# Engineering an antibody Fv against a DUF302 domain-containing protein from Cyanophyceae

Target sequence: MILGRLVATVQRVSRYCLEQMVEVLPYYGVPTGEEITLFDPDILIICLPAPEQLYLQTDKPFILWSELEANFKLPIASNPAELAKMLRQTLQDFN

Starting Fv: VH: QVHLVQSGAEVKKPGASVKVSCKASGYTFTNYIMHWVRQAPGQRLEWMGWILTYRGDIRYSQKFQDRVTITRDTSASTAYMELSSLRSEDTAVYYCALDTNPLASFGMDIWGQGTMVTVSS VL: DIVMTQSPDSLAVSLGERATINCKSSQNLYNIHFLNYDLAWYQQKPGQPPKLLFYWASTRASGVPDRFSGSGSGTDFTLTISSLQAEDVAVYYCHQSLTPPDTFGGGTKVEIK

Predicted starting complex, target first:
Amino acid sequence: MILGRLVATVQRVSRYCLEQMVEVLPYYGVPTGEEITLFDPDILIICLPAPEQLYLQTDKPFILWSELEANFKLPIASNPAELAKMLRQTLQDFN
Amino acid sequence: QVHLVQSGAEVKKPGASVKVSCKASGYTFTNYIMHWVRQAPGQRLEWMGWILTYRGDIRYSQKFQDRVTITRDTSASTAYMELSSLRSEDTAVYYCALDTNPLASFGMDIWGQGTMVTVSS
Amino acid sequence: DIVMTQSPDSLAVSLGERATINCKSSQNLYNIHFLNYDLAWYQQKPGQPPKLLFYWASTRASGVPDRFSGSGSGTDFTLTISSLQAEDVAVYYCHQSLTPPDTFGGGTKVEIK
């Protein structure tokens, strides 16, 4: 599941994920914990800047994506190569 | 509904180590940030580090990074902070606190009761 | 490190009067990833842990009375108590969480005059 405030960013990241041969579910807006449980994604990808006041009520693995260069408290994928690496590492943990 | 319960007060000699526990009840460890913050008597709050309670990602304050170790036991819903090479200046109340939005930061919205650590000869 | 400077260090205010607490950060606290200011306010009474009052500079935490308000942007932030009550006697801290290390202001002690 791919989340983001900006449609264009979600679409770019969706394309990058499709190139990694994974199933993609773009989501525009803020999903509830119930929706996340129902869809049961293997990974959440959060495109920064995030949807307004995003609050995640889930234990699903997540990857942060940002095209803005800035320090942050958690690891961020900033290019398709970093995203691909994080996807592979996360998916290997589910093997 | 989430409560943080810390281990009891401790008295230590200089050079010893202390390990403070923080047990969460009413919540299974999910993607919250648990902070460790201390307050010496009459002083401001001082941040020591945090852990993502489920993923286990850790950040330490540079001031403490050589002496502090933060760990967690997900199955016990418990986090630990260990401070080594204790000095009299380490006499303080030690708090665990949750930020329930690890992304956008709600601030520290849930606090443990505090653990008094006294370091004296 | 982001330095947080509070003023005044202490404040004596008559019951029912306005108390104003200022906090200045050494850097802009705007979070470009979430479009919020990573500035929080806490109240701490003797022998108690801090209690969250505001996050994102101006967003009220649950259970905080309406007489409290948070405002500001950039590097300059204000906590206001519009009509001081006896139970508001405490030390108040600002806190930045934009980048590690998290840092706190020196505190403002509010007393009844």

All structures here are computed, and each effect on binding is a prediction rather than a measurement.

## Mutant 1: H:F106→L

H: and L: mark the antibody's heavy and light chains, each numbered sequentially; unprefixed residues are the target's. H:F106, in CDR-H3, rests against Y55. With leucine there, predicted binding is about equivalent to that of the starting design, which remains the incumbent. Leucine still reaches Y55, suggesting that this contact does not require an aromatic ring.

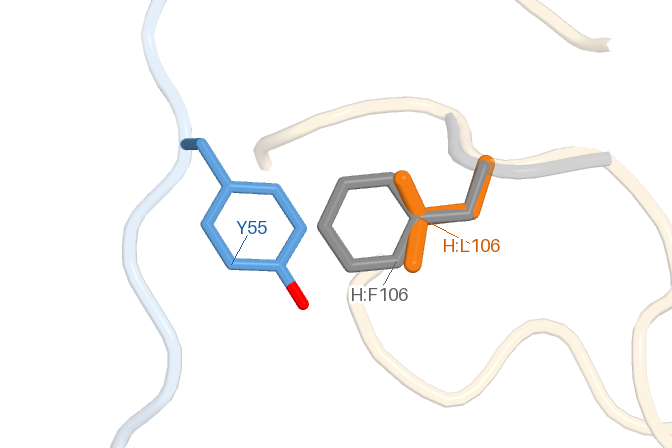
H:F106→L beside Y55, with the old binder overlaid on the new pose, the old side chain gray, the new one orange and the target blue. Each close-up shows one of several predicted models, with close polar atoms joined by dashes; the description keeps to bonds found in a majority of the models.

## Mutant 2: L:H33→Y

L:H33, in CDR-L1, lies against L48 and F72 and forms a backbone-to-backbone hydrogen bond with A50. The predicted affinity conferred by tyrosine exceeds the incumbent's, and the swap is kept. Tyrosine preserves these contacts and adds a hydrogen bond to the N71 backbone, while L:L35 gains contact with E52. A longer ring with a polar tip probably suits this mix of nonpolar side chains and exposed backbone.

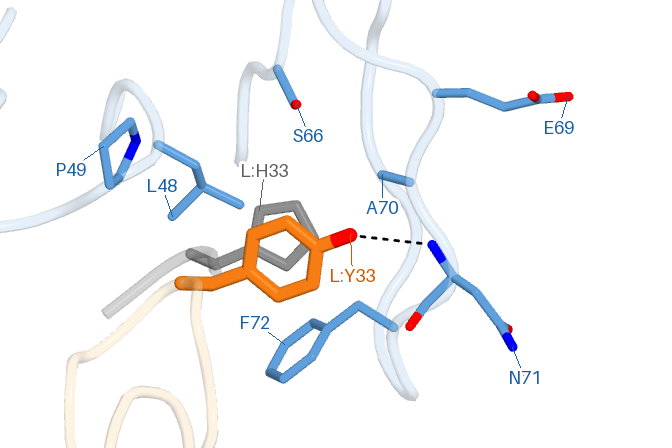
L:H33→Y with L48, N71 and F72.

## Mutant 3: H:T30→S

H:T30, in CDR-H1, only grazes D59. Predicted binding holds with serine, and the incumbent stays. Serine hydrogen-bonds to D59, but a bond that competes with water may bring little net gain.

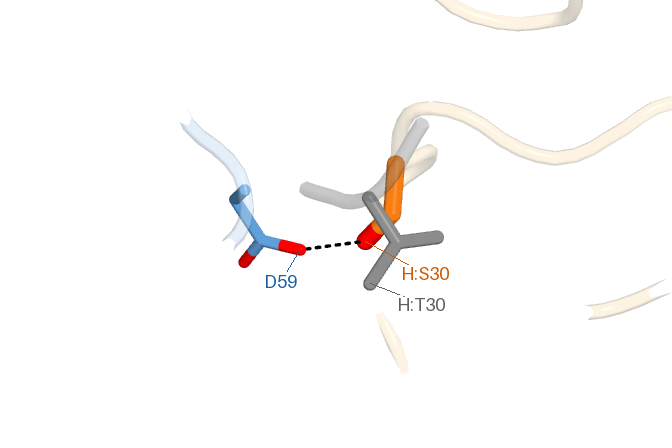
H:T30→S beside D59.

## Mutant 4: H:Y54→R, L:N31→Y, L:Y33→D

H:Y54, in CDR-H2, contacts P61 and F94. In CDR-L1, L:N31 brushes F72 and L:Y33 lies against L48 and F72. Our model estimates that the swaps greatly diminish binding, and they are dropped. No reliable pose emerges. Replacing a ring with a carboxylate beside nonpolar residues is plausibly costly, but the three effects cannot be separated.

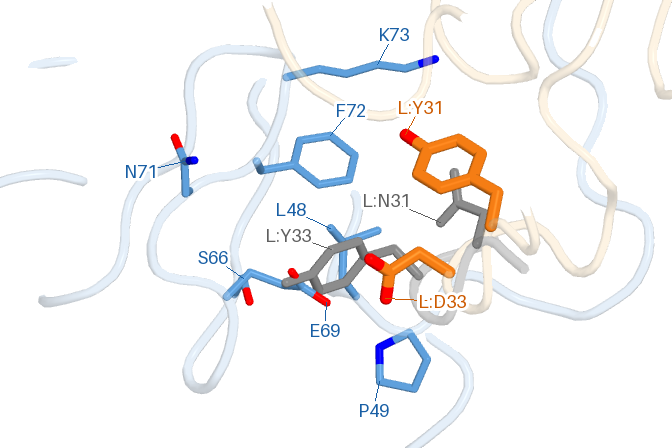
L:Y33→D and L:N31→Y near L48, N71 and F72.

## Mutant 5: H:L103→R, L:Y33→E, L:L35→K

H:L103, in CDR-H3, sits among I46, L54, L56 and F62. L:Y33 covers L48 and F72, and L:L35 meets R5 and E52. Against the incumbent, this mutant is predicted to bind far worse and is discarded. Its placement is uncertain. All three swaps put charges where uncharged side chains packed, and the cost of stripping water from them may explain the loss.

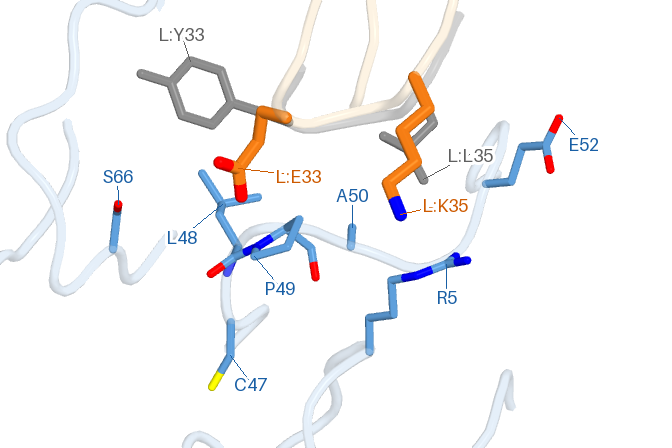
L:Y33→E and L:L35→K, overlaid on the earlier design's pose, near R5, L48 and E52.

## Mutant 6: H:P102→V

H:P102, in CDR-H3, leans on F62. The predicted affinity with valine trails the incumbent's, so proline stays. Valine still touches F62, but contacts shift elsewhere, and L:Y33 loses its bond to N71. Proline may matter by restricting the loop's shape.

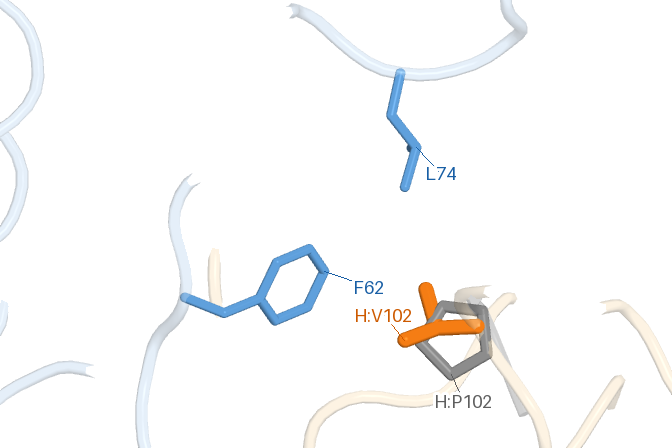
H:P102→V near F62 and L74.

## Mutant 7: L:F34→Q

L:F34, in CDR-L1, nestles among L48, A50, L54 and F72. Modelled binding worsens with glutamine, which is rejected. The new residue hydrogen-bonds to R5 and the A50 backbone and touches P49, but gives up L48, L54 and F72. The polar bonds apparently cannot repay the lost hydrophobic burial.

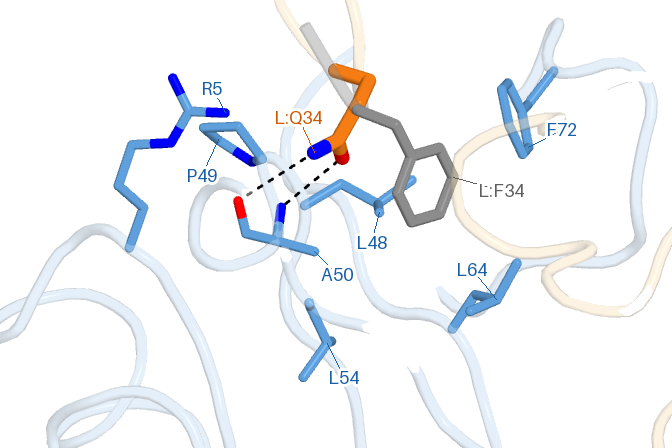
L:F34→Q among R5, L48, A50, L54 and F72.

## Mutant 8: H:Y54→Q, H:D57→E, L:P100→I

H:Y54 contacts P61 and F94. H:D57, also in CDR-H2, scarcely reaches P75, and L:P100, in CDR-L3, skims K73. Our model estimates that the swaps boost binding, and all three enter the incumbent.

Glutamine keeps the F94 contact and hydrogen-bonds to the D59 backbone. Glutamate now rests on P75 and isoleucine on K73, while H:R55 gains F94 and the L:S97 backbone bonds to K73. Longer side chains may be closing gaps, though no single swap can be credited.

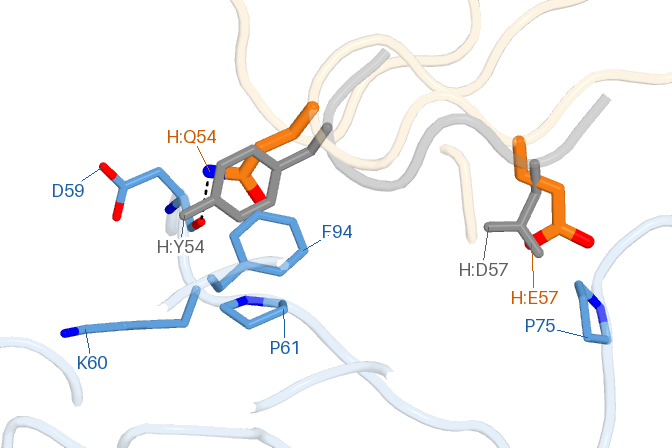
H:Y54→Q and H:D57→E near D59, P75 and F94.

## Mutant 9: H:F106→P, L:N31→G, L:I100→M

H:F106 rests on Y55, L:N31 brushes F72, and L:I100 contacts K73. The computed comparison puts this mutant far below the incumbent, which stands. There is no dependable pose to interpret. Proline constrains a backbone and glycine loosens it, so altered loop shapes are one possible cause.

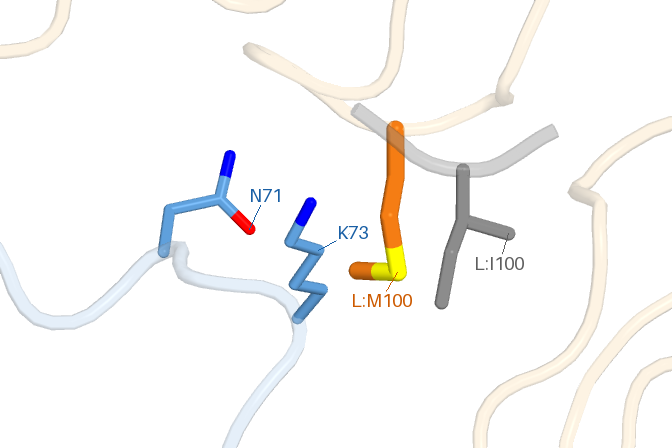
L:I100→M near N71 and K73.

## Mutant 10: H:I33→M, H:Q54→R, H:P102→L

H:I33, in CDR-H1, lightly touches K73 and L74. H:Q54 bonds to the D59 backbone and meets F94, and H:P102 leans on F62. Predicted affinity falls far short of the incumbent's, and none of the swaps is kept. Methionine contacts K73, arginine F94 and leucine F62, but the H:Q54 hydrogen bond disappears. Losing the proline may contribute, as in mutant 6, although the blame cannot be divided.

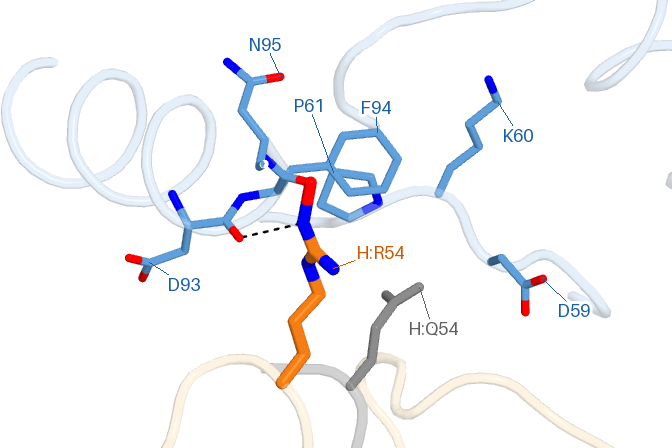
H:Q54→R near D59, P61 and F94.

## Mutant 11: H:T100→P

H:T100, in CDR-H3, makes only glancing contact with Y55. Predicted binding improves with proline, giving a new incumbent. Proline touches Y55 no more than threonine does. Instead, H:F29 settles against Q57, T58 and D59, while a few contacts lapse, including H:L103 with L56. The benefit is probably indirect, perhaps from a stiffer CDR-H3 that reseats the neighboring loop.

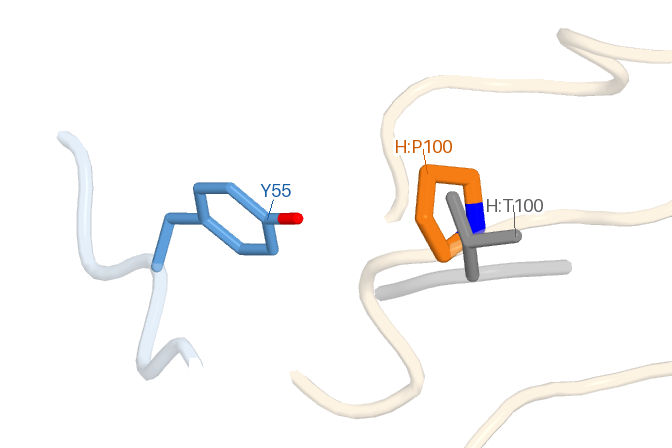
H:T100→P beside Y55.

## Mutant 12: H:R55→W, H:N101→E, H:L103→F

H:R55, in CDR-H2, hydrogen-bonds to T90 and contacts F94. H:N101, in CDR-H3, bonds to the L54 backbone and touches Y55, while H:L103 meets I46, L54 and F62. Our model estimates that the swaps diminish binding, so the incumbent stays.

Tryptophan lies on F62 and P75 instead, glutamate bonds to the L56 backbone, and phenylalanine adds L64. The original bonds to T90 and L54 vanish, as does that from H:Q54 to D59. Together, the larger side chains may disturb more than they add.

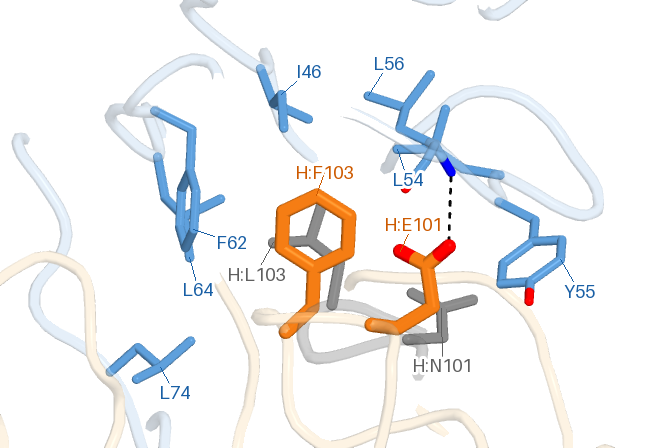
H:L103→F and H:N101→E near I46, L54, Y55, L56, F62 and L64.

## Mutant 13: H:T30→S

In the present incumbent, H:T30 hydrogen-bonds to D59 through both backbone and side chain. Serine is computed to be roughly equivalent and is not adopted. Both bonds survive, so threonine's methyl group appears dispensable.

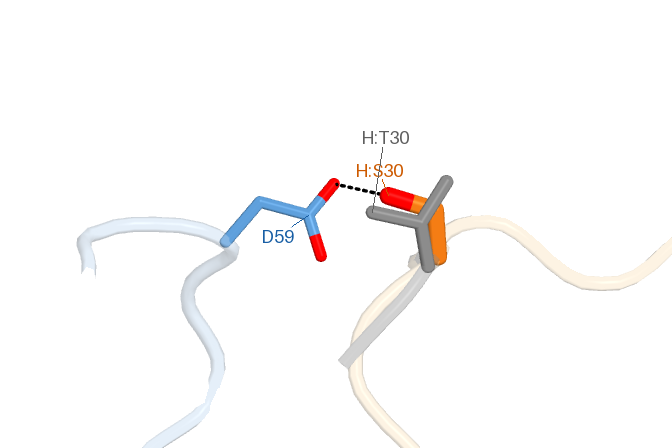
H:T30→S next to D59.

## Mutant 14: H:N101→D, H:P102→A, L:Y33→I

H:N101 engages L54 and Y55, and H:P102 touches F62. L:Y33 now contacts L48, L68, N71 and F72 and bonds to the backbones of A50, E69 and N71. The predicted affinity of this mutant trails the incumbent's by a wide margin, and it is set aside. No trustworthy pose results. The swaps remove an amide donor, a loop constraint and a hydroxyl-bearing ring, any of which could matter.

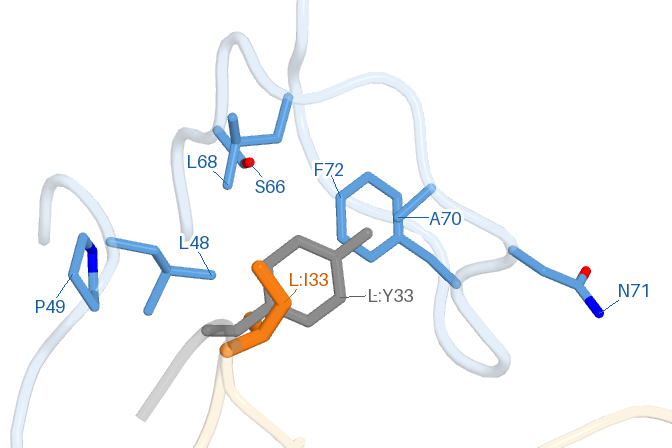
L:Y33→I near L48, L68, N71 and F72.

## Mutant 15: H:L52→Y

H:L52, in CDR-H2, is at the edge of contact with F62 and L74. Modelled binding holds with tyrosine, leaving the incumbent in place. The ring reaches both residues, and H:N31 gains a bond to the T58 backbone. These contacts do not explain why no gain follows.

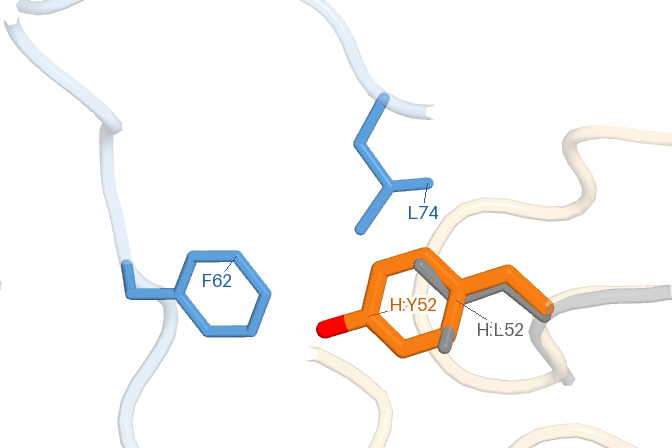
H:L52→Y beside F62 and L74.

## Mutant 16: L:S97→R

L:S97, in CDR-L3, hydrogen-bonds to K73 through its backbone. Our model estimates that arginine sharply diminishes binding, so serine stays. That bond persists, but H:W50 loses K73, H:R55 loses F94, and H:N101 loses its bond to L54. A bulky cation beside the target's lysine may crowd or repel it and unsettle the wider interface.

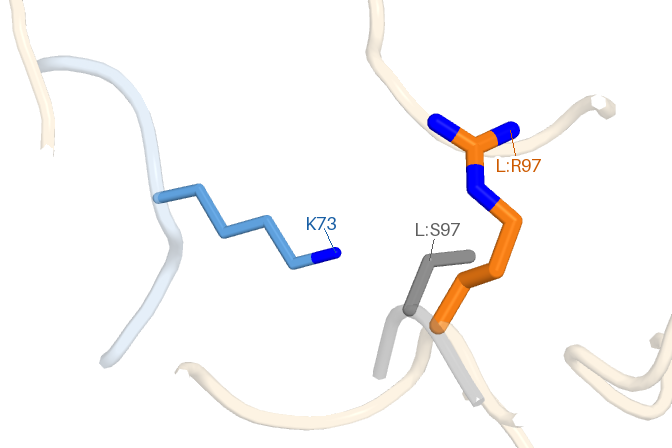
L:S97→R beside K73.

## Mutant 17: H:A104→S

H:A104, in CDR-H3, grazes L54. Predicted binding with serine is on a par with the incumbent's, and alanine is retained. Serine remains just as marginal, with small contact shifts elsewhere, so its hydroxyl seems to find no useful partner.

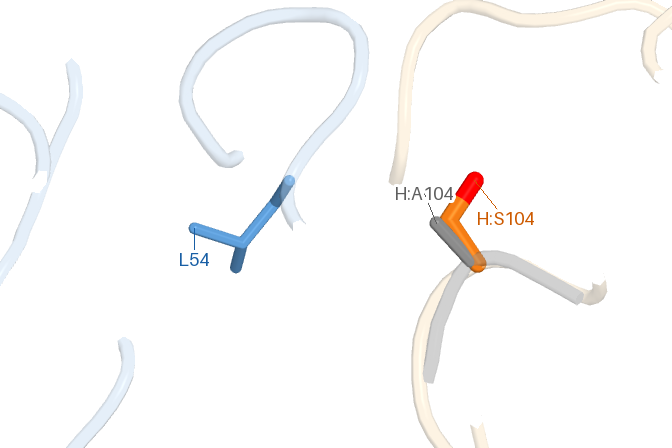
H:A104→S near L54.

## Mutant 18: L:N36→K

L:N36, in CDR-L1, just brushes Q53. The predicted affinity conferred by lysine is below the incumbent's, and the swap is dropped. Lysine only skims E52 and Q53, forming no salt bridge, and L:F34 loses L54. That loss may contribute, but the contacts offer little explanation.

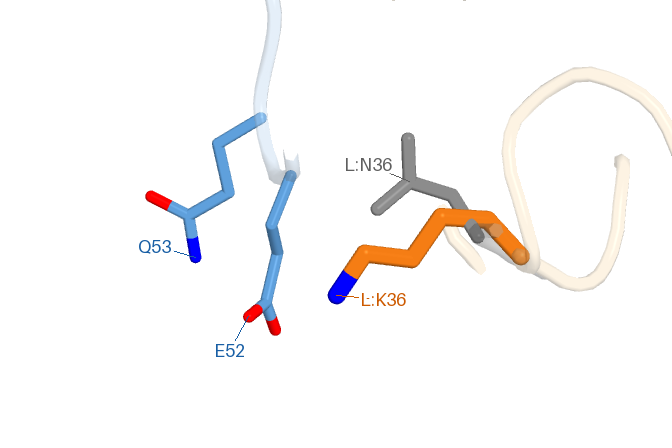
L:N36→K near E52 and Q53.

## The resulting design

The best design overall is mutant 11: VH: QVHLVQSGAEVKKPGASVKVSCKASGYTFTNYIMHWVRQAPGQRLEWMGWILTQRGEIRYSQKFQDRVTITRDTSASTAYMELSSLRSEDTAVYYCALDPNPLASFGMDIWGQGTMVTVSS VL: DIVMTQSPDSLAVSLGERATINCKSSQNLYNIYFLNYDLAWYQQKPGQPPKLLFYWASTRASGVPDRFSGSGSGTDFTLTISSLQAEDVAVYYCHQSLTIPDTFGGGTKVEIK

It carries L:H33→Y, H:Y54→Q, H:D57→E, L:P100→I and H:T100→P. It is predicted to bind far better than the starting Fv, with moderate confidence in the modelled interface.

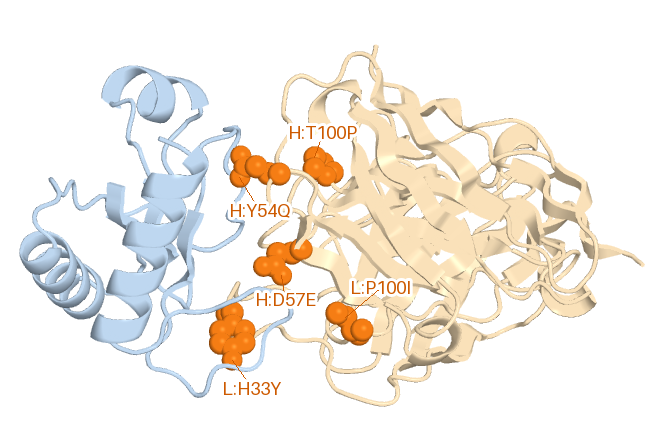
The final complex, with the target pale blue, the binder pale orange and side chains that differ from the start as orange spheres.

## What this target wants

The predictions favor nonpolar cover for two patches on the target. Around L48 and F72, they prefer aromatic rings: L:F34 for burial, and L:Y33 for burial plus hydrogen bonds to the target's backbone. Around I46, L54 and F62, they support H:L103, with prolines at H:100 and H:102 probably shaping its loop. Y55 accepts phenylalanine or leucine at H:106.

Polar contacts border these patches. D59 takes threonine or serine at H:30. The favored design also pairs H:Q54 with the D59 backbone, H:R55 with T90 and H:N101 with the L54 backbone, and sets H:E57 against P75 and L:I100 against K73, although none of these was tested alone.

The predictions argue against arginine in place of the small L:S97, lysine at L:36, glutamine at L:34 and valine at H:102. Charges at L:33 or H:103 and arginine at H:54 also look unfavorable, on the weaker evidence of combined swaps.